# Single-residue variants of a nanobody against an Aliiroseovarius HPt domain-containing protein

A tryptophan near the C-terminal end of the chain is the most distinctive residue of the site studied here, on an HPt domain-containing protein from Aliiroseovarius. Its indole ring offers both a broad nonpolar face and an NH group able to donate a hydrogen bond. The site is mostly helical, mixes aliphatic and acidic side chains, and includes the short loop that ends the chain.

Target sequence: MTEIANLTYFEDINLDRDQLRALYVRFGPVQADRNLNQSLEDLALWLARLQQAQKSGRHADLHKGVEDLKRIAQRLGMTTLARVARDVAEQCATQDSAALSATLARLSRVGERSLIAVWDLQDMSL

The binder is a 124-residue nanobody (VHH) with the starting sequence: EVQLLESGGGEVQPGGSLRLSCAASGFTLSDYYQSWYRQAPGKQREWVSTIFKSGVTFYAESVKGRFTISRDNAKNTLYLQMSSLRAEDTAVYYCAKRDRPRGGSIPRNYGFYWGQGTLVTVKP

In silico complex, binder last:
Amino acid sequence: MTEIANLTYFEDINLDRDQLRALYVRFGPVQADRNLNQSLEDLALWLARLQQAQKSGRHADLHKGVEDLKRIAQRLGMTTLARVARDVAEQCATQDSAALSATLARLSRVGERSLIAVWDLQDMSL
Amino acid sequence: EVQLLESGGGEVQPGGSLRLSCAASGFTLSDYYQSWYRQAPGKQREWVSTIFKSGVTFYAESVKGRFTISRDNAKNTLYLQMSSLRAEDTAVYYCAKRDRPRGGSIPRNYGFYWGQGTLVTVKP
Repeated sequence: MTEIANLTYFEDINLDRDQLRALYVRFGPVQADRNLNQSLEDLALWLARLQQAQKSGRHADLHKGVEDLKRIAQRLGMTTLARVARDVAEQCATQDSAALSATLARLSRVGERSLIAVWDLQDMSL
Repeated sequence: EVQLLESGGGEVQPGGSLRLSCAASGFTLSDYYQSWYRQAPGKQREWVSTIFKSGVTFYAESVKGRFTISRDNAKNTLYLQMSSLRAEDTAVYYCAKRDRPRGGSIPRNYGFYWGQGTLVTVKP
């Protein structure tokens, strides 16, 4: 039964790898790397800000940050992260603080997994 | 010329601690994100931790809570503080710079510069 509890964290991360590869075809490897690396830096910063806002309970800052994070995720083909960010944005609009807290925890886990997946993709396939 | 030099590896008992260093030259650490990777004998190199330009840090689940990545900008040195070490942490540890060099060249190691590595052995 203890293995079942660990399964609730392990959520499959879906990346649109063709979208990432298309950036390299369109812009060339130097510019695509620059754009990707900047987007990863922005994403990492927003995830840290959202985690801190969650700890402090400052929900107004969360809405703006989640919309920015959703936009970055969509641009990078991080389809799972984009979906979870959409869910958080909806919860921010309703201001249901209990539902928001649970969805933010999911966003943090999916966000970290998505960053790692792109790092692995750069190391292995791009 | 970009160079990364790892040090601080050695033998340690389970539950022990080590601090790894990565001295960088040819670039400024705070202008880029850097990572630690490790490779156990017979296994693929695996990601351990990353520090971003902003100072934000992320960790592999297997090391979260036990390892801390940091840097000293005055010394241009990246660190990995390891604690509560386990036998499965035995590996050669590498620091890596993840950005491509500017100037249009495609490096043979796509997206990376690597150090030579430093061996960490966890045994009784």

All structures and binding changes here come from a prediction model and its scoring of each interface, not from measurement. Residues are numbered sequentially along each chain, without an antibody scheme. Each variant makes one replacement in the best design so far, called the baseline, and is compared with it. The first baseline is the starting design, which the model cannot place reliably on the target.

(1) F52→K, in the binder's CDR2, gives a poorer predicted binder. The replacement exchanges an aromatic ring for a flexible, positively charged chain. Neither version has a dependable position on the target, so contacts cannot explain the difference. The baseline keeps F52.

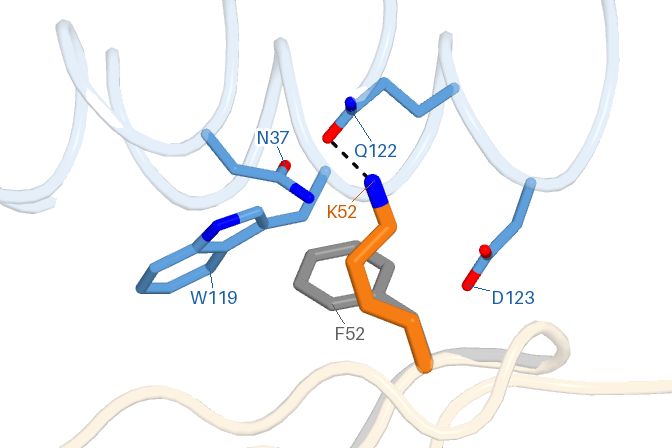
F52→K is shown near target N37, W119, Q122 and D123, with the old binder laid onto the new pose, the old side chain in gray, the new one in orange and target residues in blue. Dashes in these pictures mark polar contacts in a single prediction; the text follows the consensus of the predictions, so the two can differ.

(2) Y110→F, in CDR3, is predicted to strengthen binding greatly. With tyrosine the complex is uncertain, whereas with phenylalanine it takes a defined arrangement in which the ring rests against target L20, L36, L121 and M124. The two side chains differ only by a hydroxyl group. Since all of these neighbors are nonpolar, a reasonable inference is that the hydroxyl would be costly to bury among them. F110 is carried forward in the new baseline.

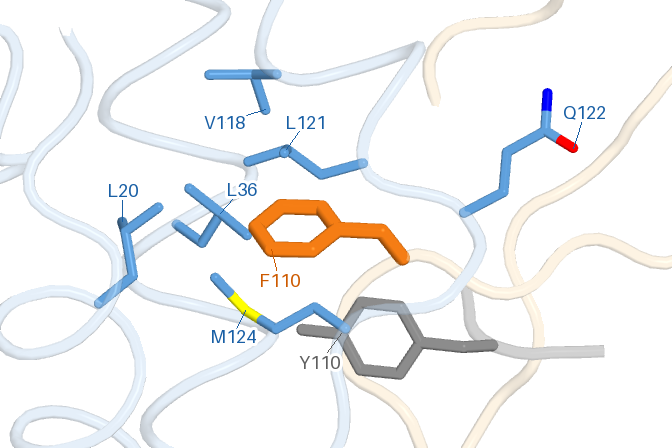
Y110→F is shown among target L20, L36, L121 and M124, with the old binder superimposed on the new pose.

(3) R108→E, also in CDR3, is predicted to be neutral. The arginine only grazes target D123 and M124 in the terminal loop, and the glutamate has similarly slight contact with S125. That a full charge reversal matters so little suggests a position at the rim of the interface, where neither side chain has a firm partner. The baseline retains R108.

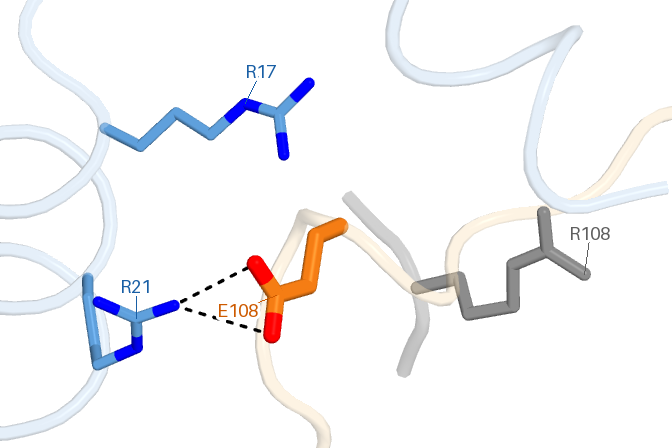
R108→E is shown with target R17 and R21, the old binder overlaid on the new pose.

(4) T50→W, in CDR2, is computed to be highly unfavorable. In the baseline, the small threonine lies against the target's tryptophan, W119. After the replacement, the model no longer settles on a binding arrangement. The likely cause is size, since a second indole probably cannot fit where threonine already reaches the target. T50 stays in the baseline.

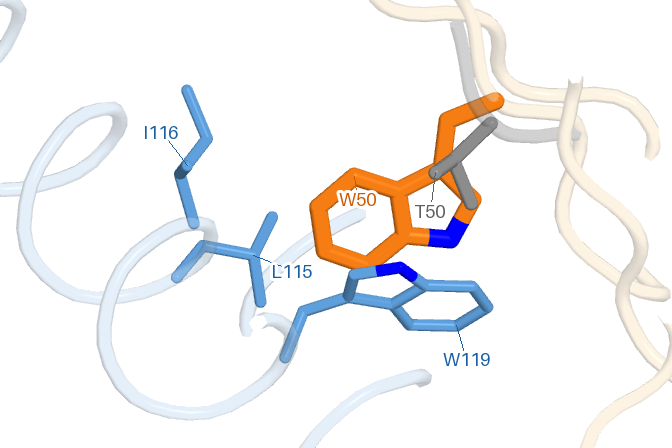
T50→W is shown beside target L115, I116 and W119.

(5) F58→I, in CDR2, makes a much poorer predicted binder. F58 spans two helical segments of the target, touching A44 and L47 on one and E112 and L115 on the other. The isoleucine variant cannot be placed with confidence. Isoleucine is hydrophobic too, but it is shorter and branches close to the backbone, so the result suggests that this patch needs the reach or flat shape of the ring. F58 is retained.

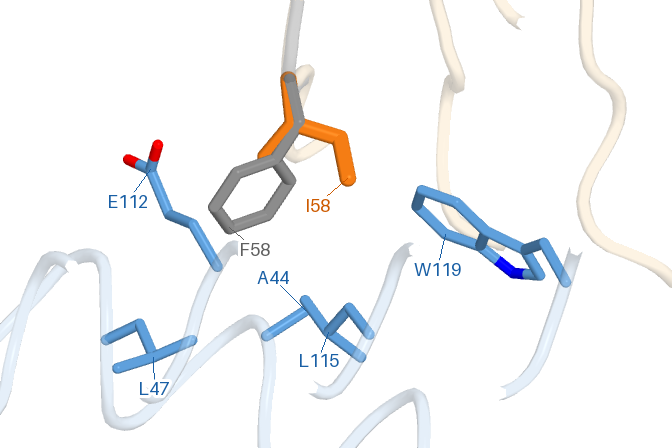
F58→I is shown with target A44, L47, E112 and L115, the variant laid onto the earlier design's pose.

(6) V56→W, nearby in CDR2, is predicted to be strongly deleterious. The valine sits against target A44 and A48, one helical turn apart, and with tryptophan in its place no reliable complex emerges. Alanines let a partner come close to the helix backbone. A compact side chain suits such a surface, whereas an indole plausibly holds the loop too far away. The baseline keeps V56.

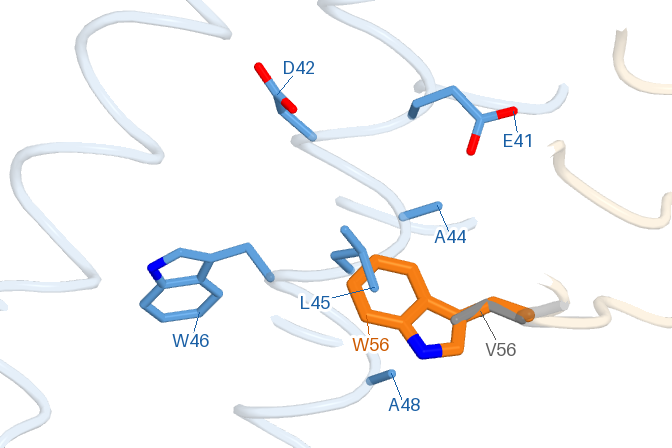
V56→W is shown along target E41, A44, L45 and A48, with the variant superimposed on the earlier design's pose.

(7) F110→V, in CDR3, leaves predicted binding about the same. Phenylalanine nestles among target L20, L36, L121 and M124, while valine only brushes L121, Q122 and D123. This refines the reading of variant 2, because the ring's packing can be lost at little computed cost. The advantage over tyrosine may therefore come mainly from the absence of the hydroxyl, which phenylalanine and valine share. With no gain from the replacement, F110 remains.

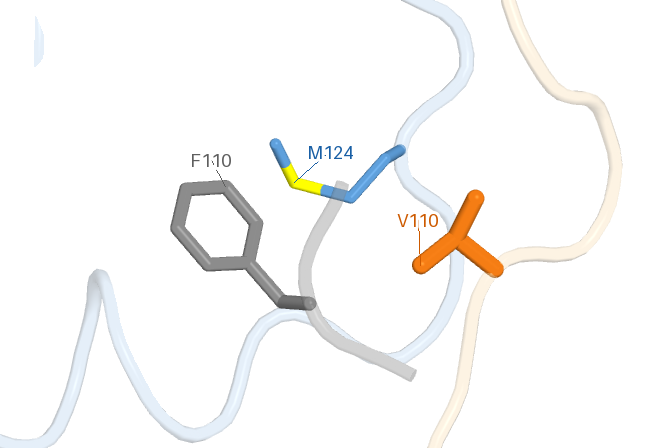
F110→V is shown near target M124, with the old binder laid onto the new pose.

(8) S105→Y, in CDR3, is inferior by the score. The serine makes only glancing contact with target P29, whereas the tyrosine lies against Y24 and V25. The contacts do not explain the loss, and the variant shows that added packing need not improve a prediction. S105 is kept.

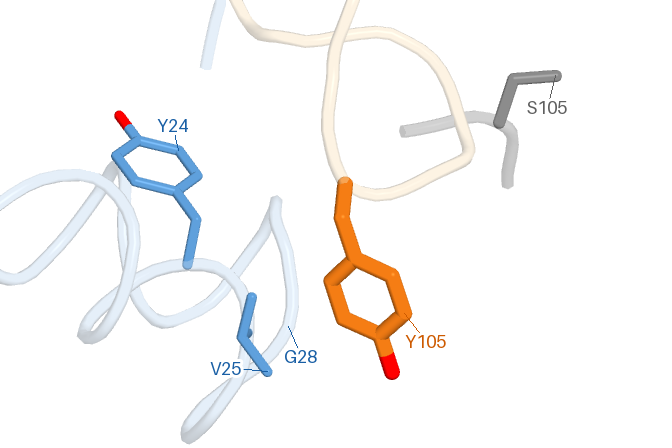
S105→Y is shown with target Y24, V25 and G28, the old binder overlaid on the new pose.

(9) F52→Y, in CDR2, is predicted to weaken binding sharply. F52 contacts target L40, E41 and A44 on one helical segment and L115 and W119 on the other, and tyrosine keeps only the first group. Elsewhere, binder V56 loses its contact with target A44, and binder F110 loses M124. New hydrogen bonds form from binder Y33 to target Q122 and from binder R98 to target Y24 and N37, but they do not compensate. Together with the lysine of variant 1, this suggests that a polar or charged tip is poorly tolerated in the largely nonpolar space between the helices. F52 stays.

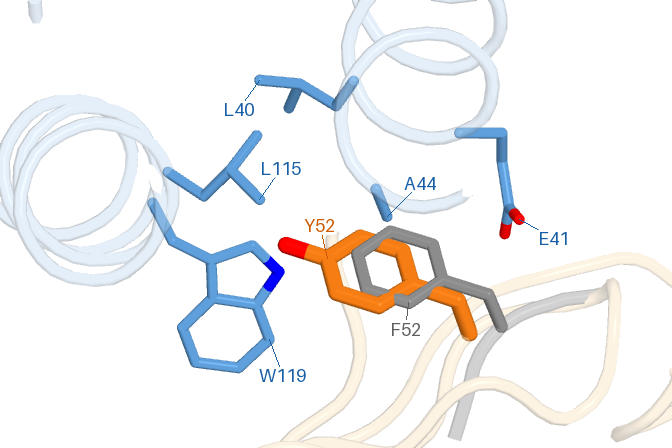
F52→Y is shown amid target L40, E41, A44, L115 and W119.

(10) F58→R, in CDR2, is computed to be very unfavorable. The ring's packing against target A44, L47, E112 and L115 gives way to a complex too uncertain to interpret. Arginine could in principle pair with E112, but it would also bring a charge up against the leucines and alanine. With isoleucine also faring badly, the position appears to favor a side chain that is both nonpolar and aromatic. The baseline is unchanged.

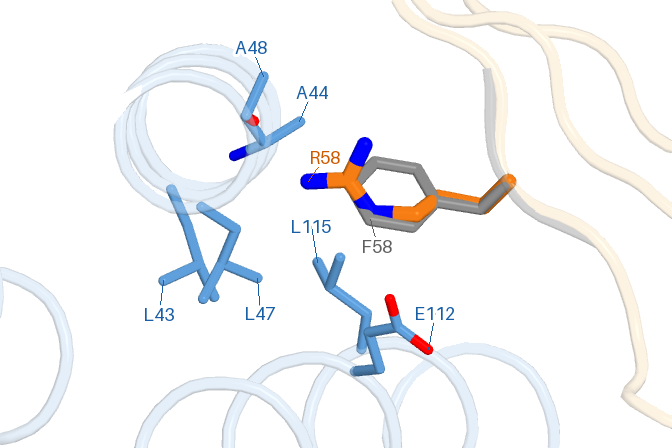
F58→R is shown with target A44, L47, E112 and L115, the variant overlaid on the earlier design's pose.

(11) S54→N, in CDR2, is far inferior by the score. In the baseline, S54 makes a backbone hydrogen bond to target E41, and the asparagine variant has no trustworthy placement. Asparagine has the same backbone groups, so that bond alone does not account for the result. One possibility is that the larger side chain crowds E41 or reshapes the turn that faces it. S54 is retained.

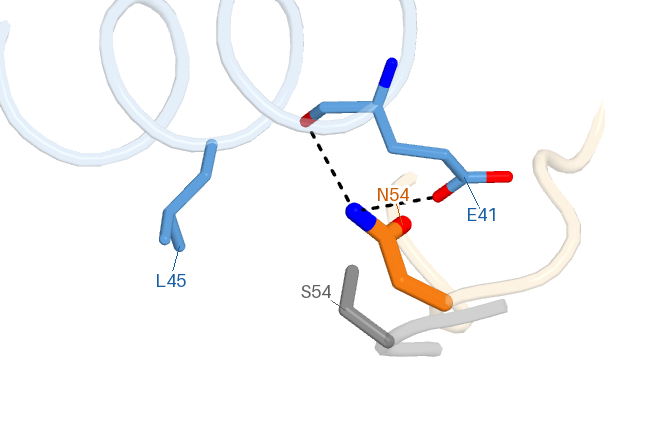
S54→N is shown next to target E41 and L45.

(12) R98→N, in CDR3, has essentially no predicted effect on binding. The arginine lightly touches target L36 and N37, while the asparagine makes fuller contact with N37. The binder also shifts on the target, and its V56 loses contact with target A44. The local gain and the more distant loss may cancel. On this baseline a positive charge at position 98 seems dispensable, but the replacement brings no advantage and R98 stays.

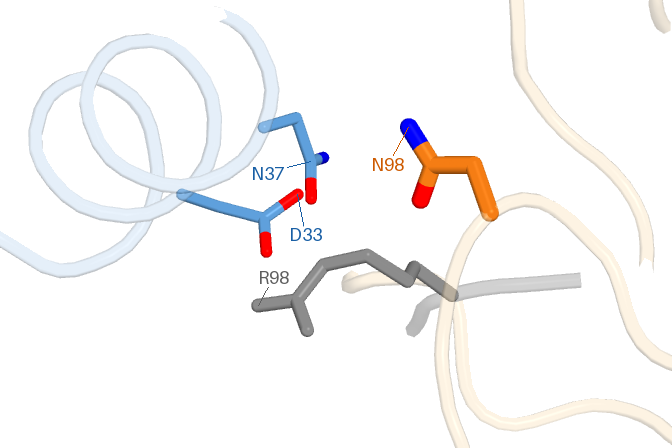
R98→N is shown near target D33 and N37, with the old binder superimposed on the new pose.

(13) Y33→I, in CDR1, yields a better predicted binder. The tyrosine lies against target L40 and W119, and the isoleucine against N37 and W119. The binder's contacts with the target tryptophan also reorganize: S35 now packs against it, S35 and T50 each gain a hydrogen bond to it, and W47, T50 and F52 cease to pack on it. The smaller side chain may leave W119 room to settle beside polar partners, in which case the benefit is partly indirect. I33 joins F110 in the baseline.

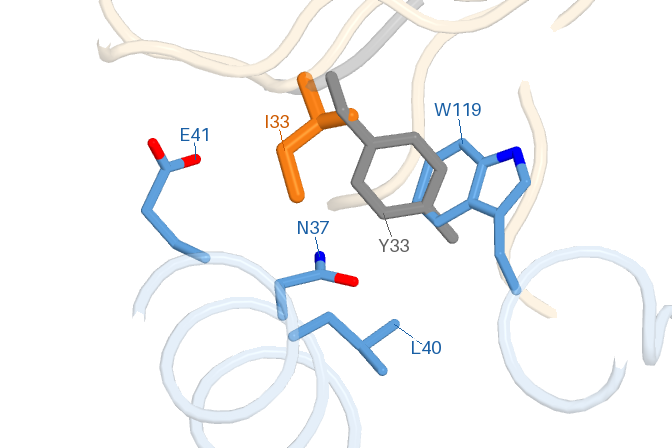
Y33→I is shown with target N37, L40, E41 and W119.

(14) R98→F, in CDR3, is predicted to be severely deleterious. In the current baseline, R98 is more engaged than it is in the comparison for variant 12, forming a salt bridge with target D33 and lying against N37 and W119. With phenylalanine the model finds no convincing complex. The loss of the salt bridge may contribute, as may a rigid nonpolar ring beside D33 and N37. The tolerated asparagine is polar but belongs to a different baseline, so the two results do not separate charge, polarity and shape. R98 is kept.

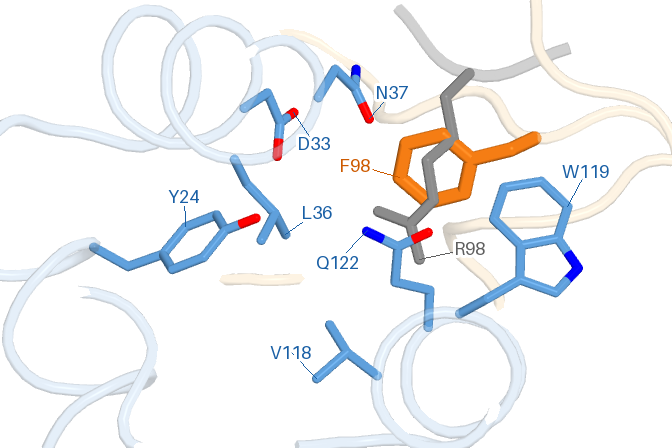
R98→F is shown among target Y24, D33, L36, N37 and W119.

(15) T50→N, in CDR2, is predicted to be beneficial. In this baseline the threonine hydrogen-bonds to target W119, and asparagine keeps such a bond while also packing against that residue. Binder Y37 gains contact with target D120, and binder F110 with L121. In exchange, binder I33 leaves target N37, and the salt bridge from binder R98 to target D33 is lost, so that pairing is not essential to a favorable prediction. Set beside the tryptophan of variant 4, the result suggests that position 50 suits a modest polar side chain that meets W119 without crowding it. N50 is carried forward.

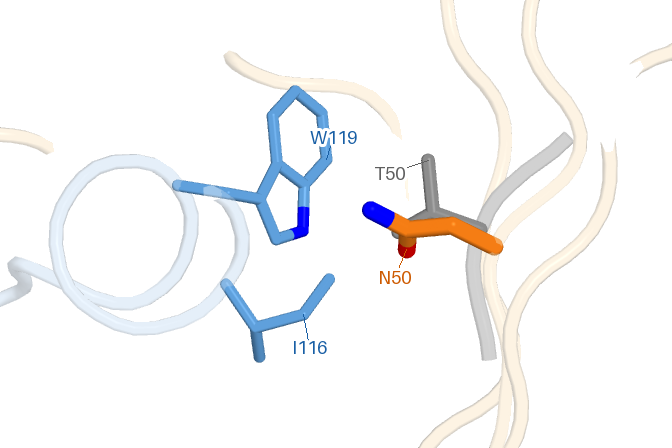
T50→N is shown beside target I116 and W119.

The best design overall is variant 15, which combines Y33→I, T50→N and Y110→F. It is a far better predicted binder than the starting design, and its interface is modelled with confidence.

Final sequence: EVQLLESGGGEVQPGGSLRLSCAASGFTLSDYIQSWYRQAPGKQREWVSNIFKSGVTFYAESVKGRFTISRDNAKNTLYLQMSSLRAEDTAVYYCAKRDRPRGGSIPRNFGFYWGQGTLVTVKP

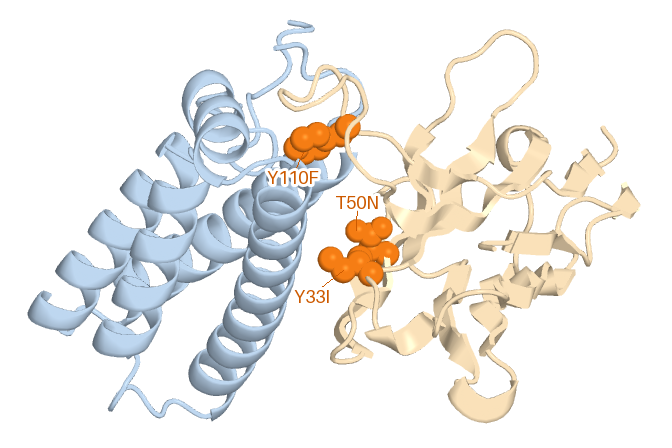
The whole final complex is shown with the target in pale blue, the binder in pale orange and the side chains that differ from the start as orange spheres.

The predictions favor a binder that surrounds target W119 while leaving it room. In the final model, binder I33, S35, N50, R98 and F112 all contact this residue, with N50 hydrogen-bonding to it and R98 to its backbone. Isoleucine is preferred to tyrosine at position 33, and a small amide to threonine or tryptophan at position 50. Position 98 appears to suit a polar or charged side chain.

On the neighboring helical surface, the predictions favor a closely fitted CDR2. This means phenylalanines at positions 52 and 58 to span the two helical segments, a compact valine at 56 over target A44 and A48, and a serine at 54, which in the final model bonds to target E41 through both backbone and side chain. In CDR3, position 110 does best with a nonpolar residue, either phenylalanine or valine, while position 108 accepts either charge. Binder framework residues Y37, W47 and K64 meet target D120, I116 and E112 respectively, and binder P101, I106 and P107 cover the area around target Y24 and V25, although no variant tests their importance.

The predictions disfavor tyrosine at positions 52, 105 and 110, a positive charge at 52 or 58, and isoleucine in place of the ring at 58. They also argue against phenylalanine at 98, asparagine at 54, and the bulk of tryptophan at 50 or 56, where small side chains already reach the target.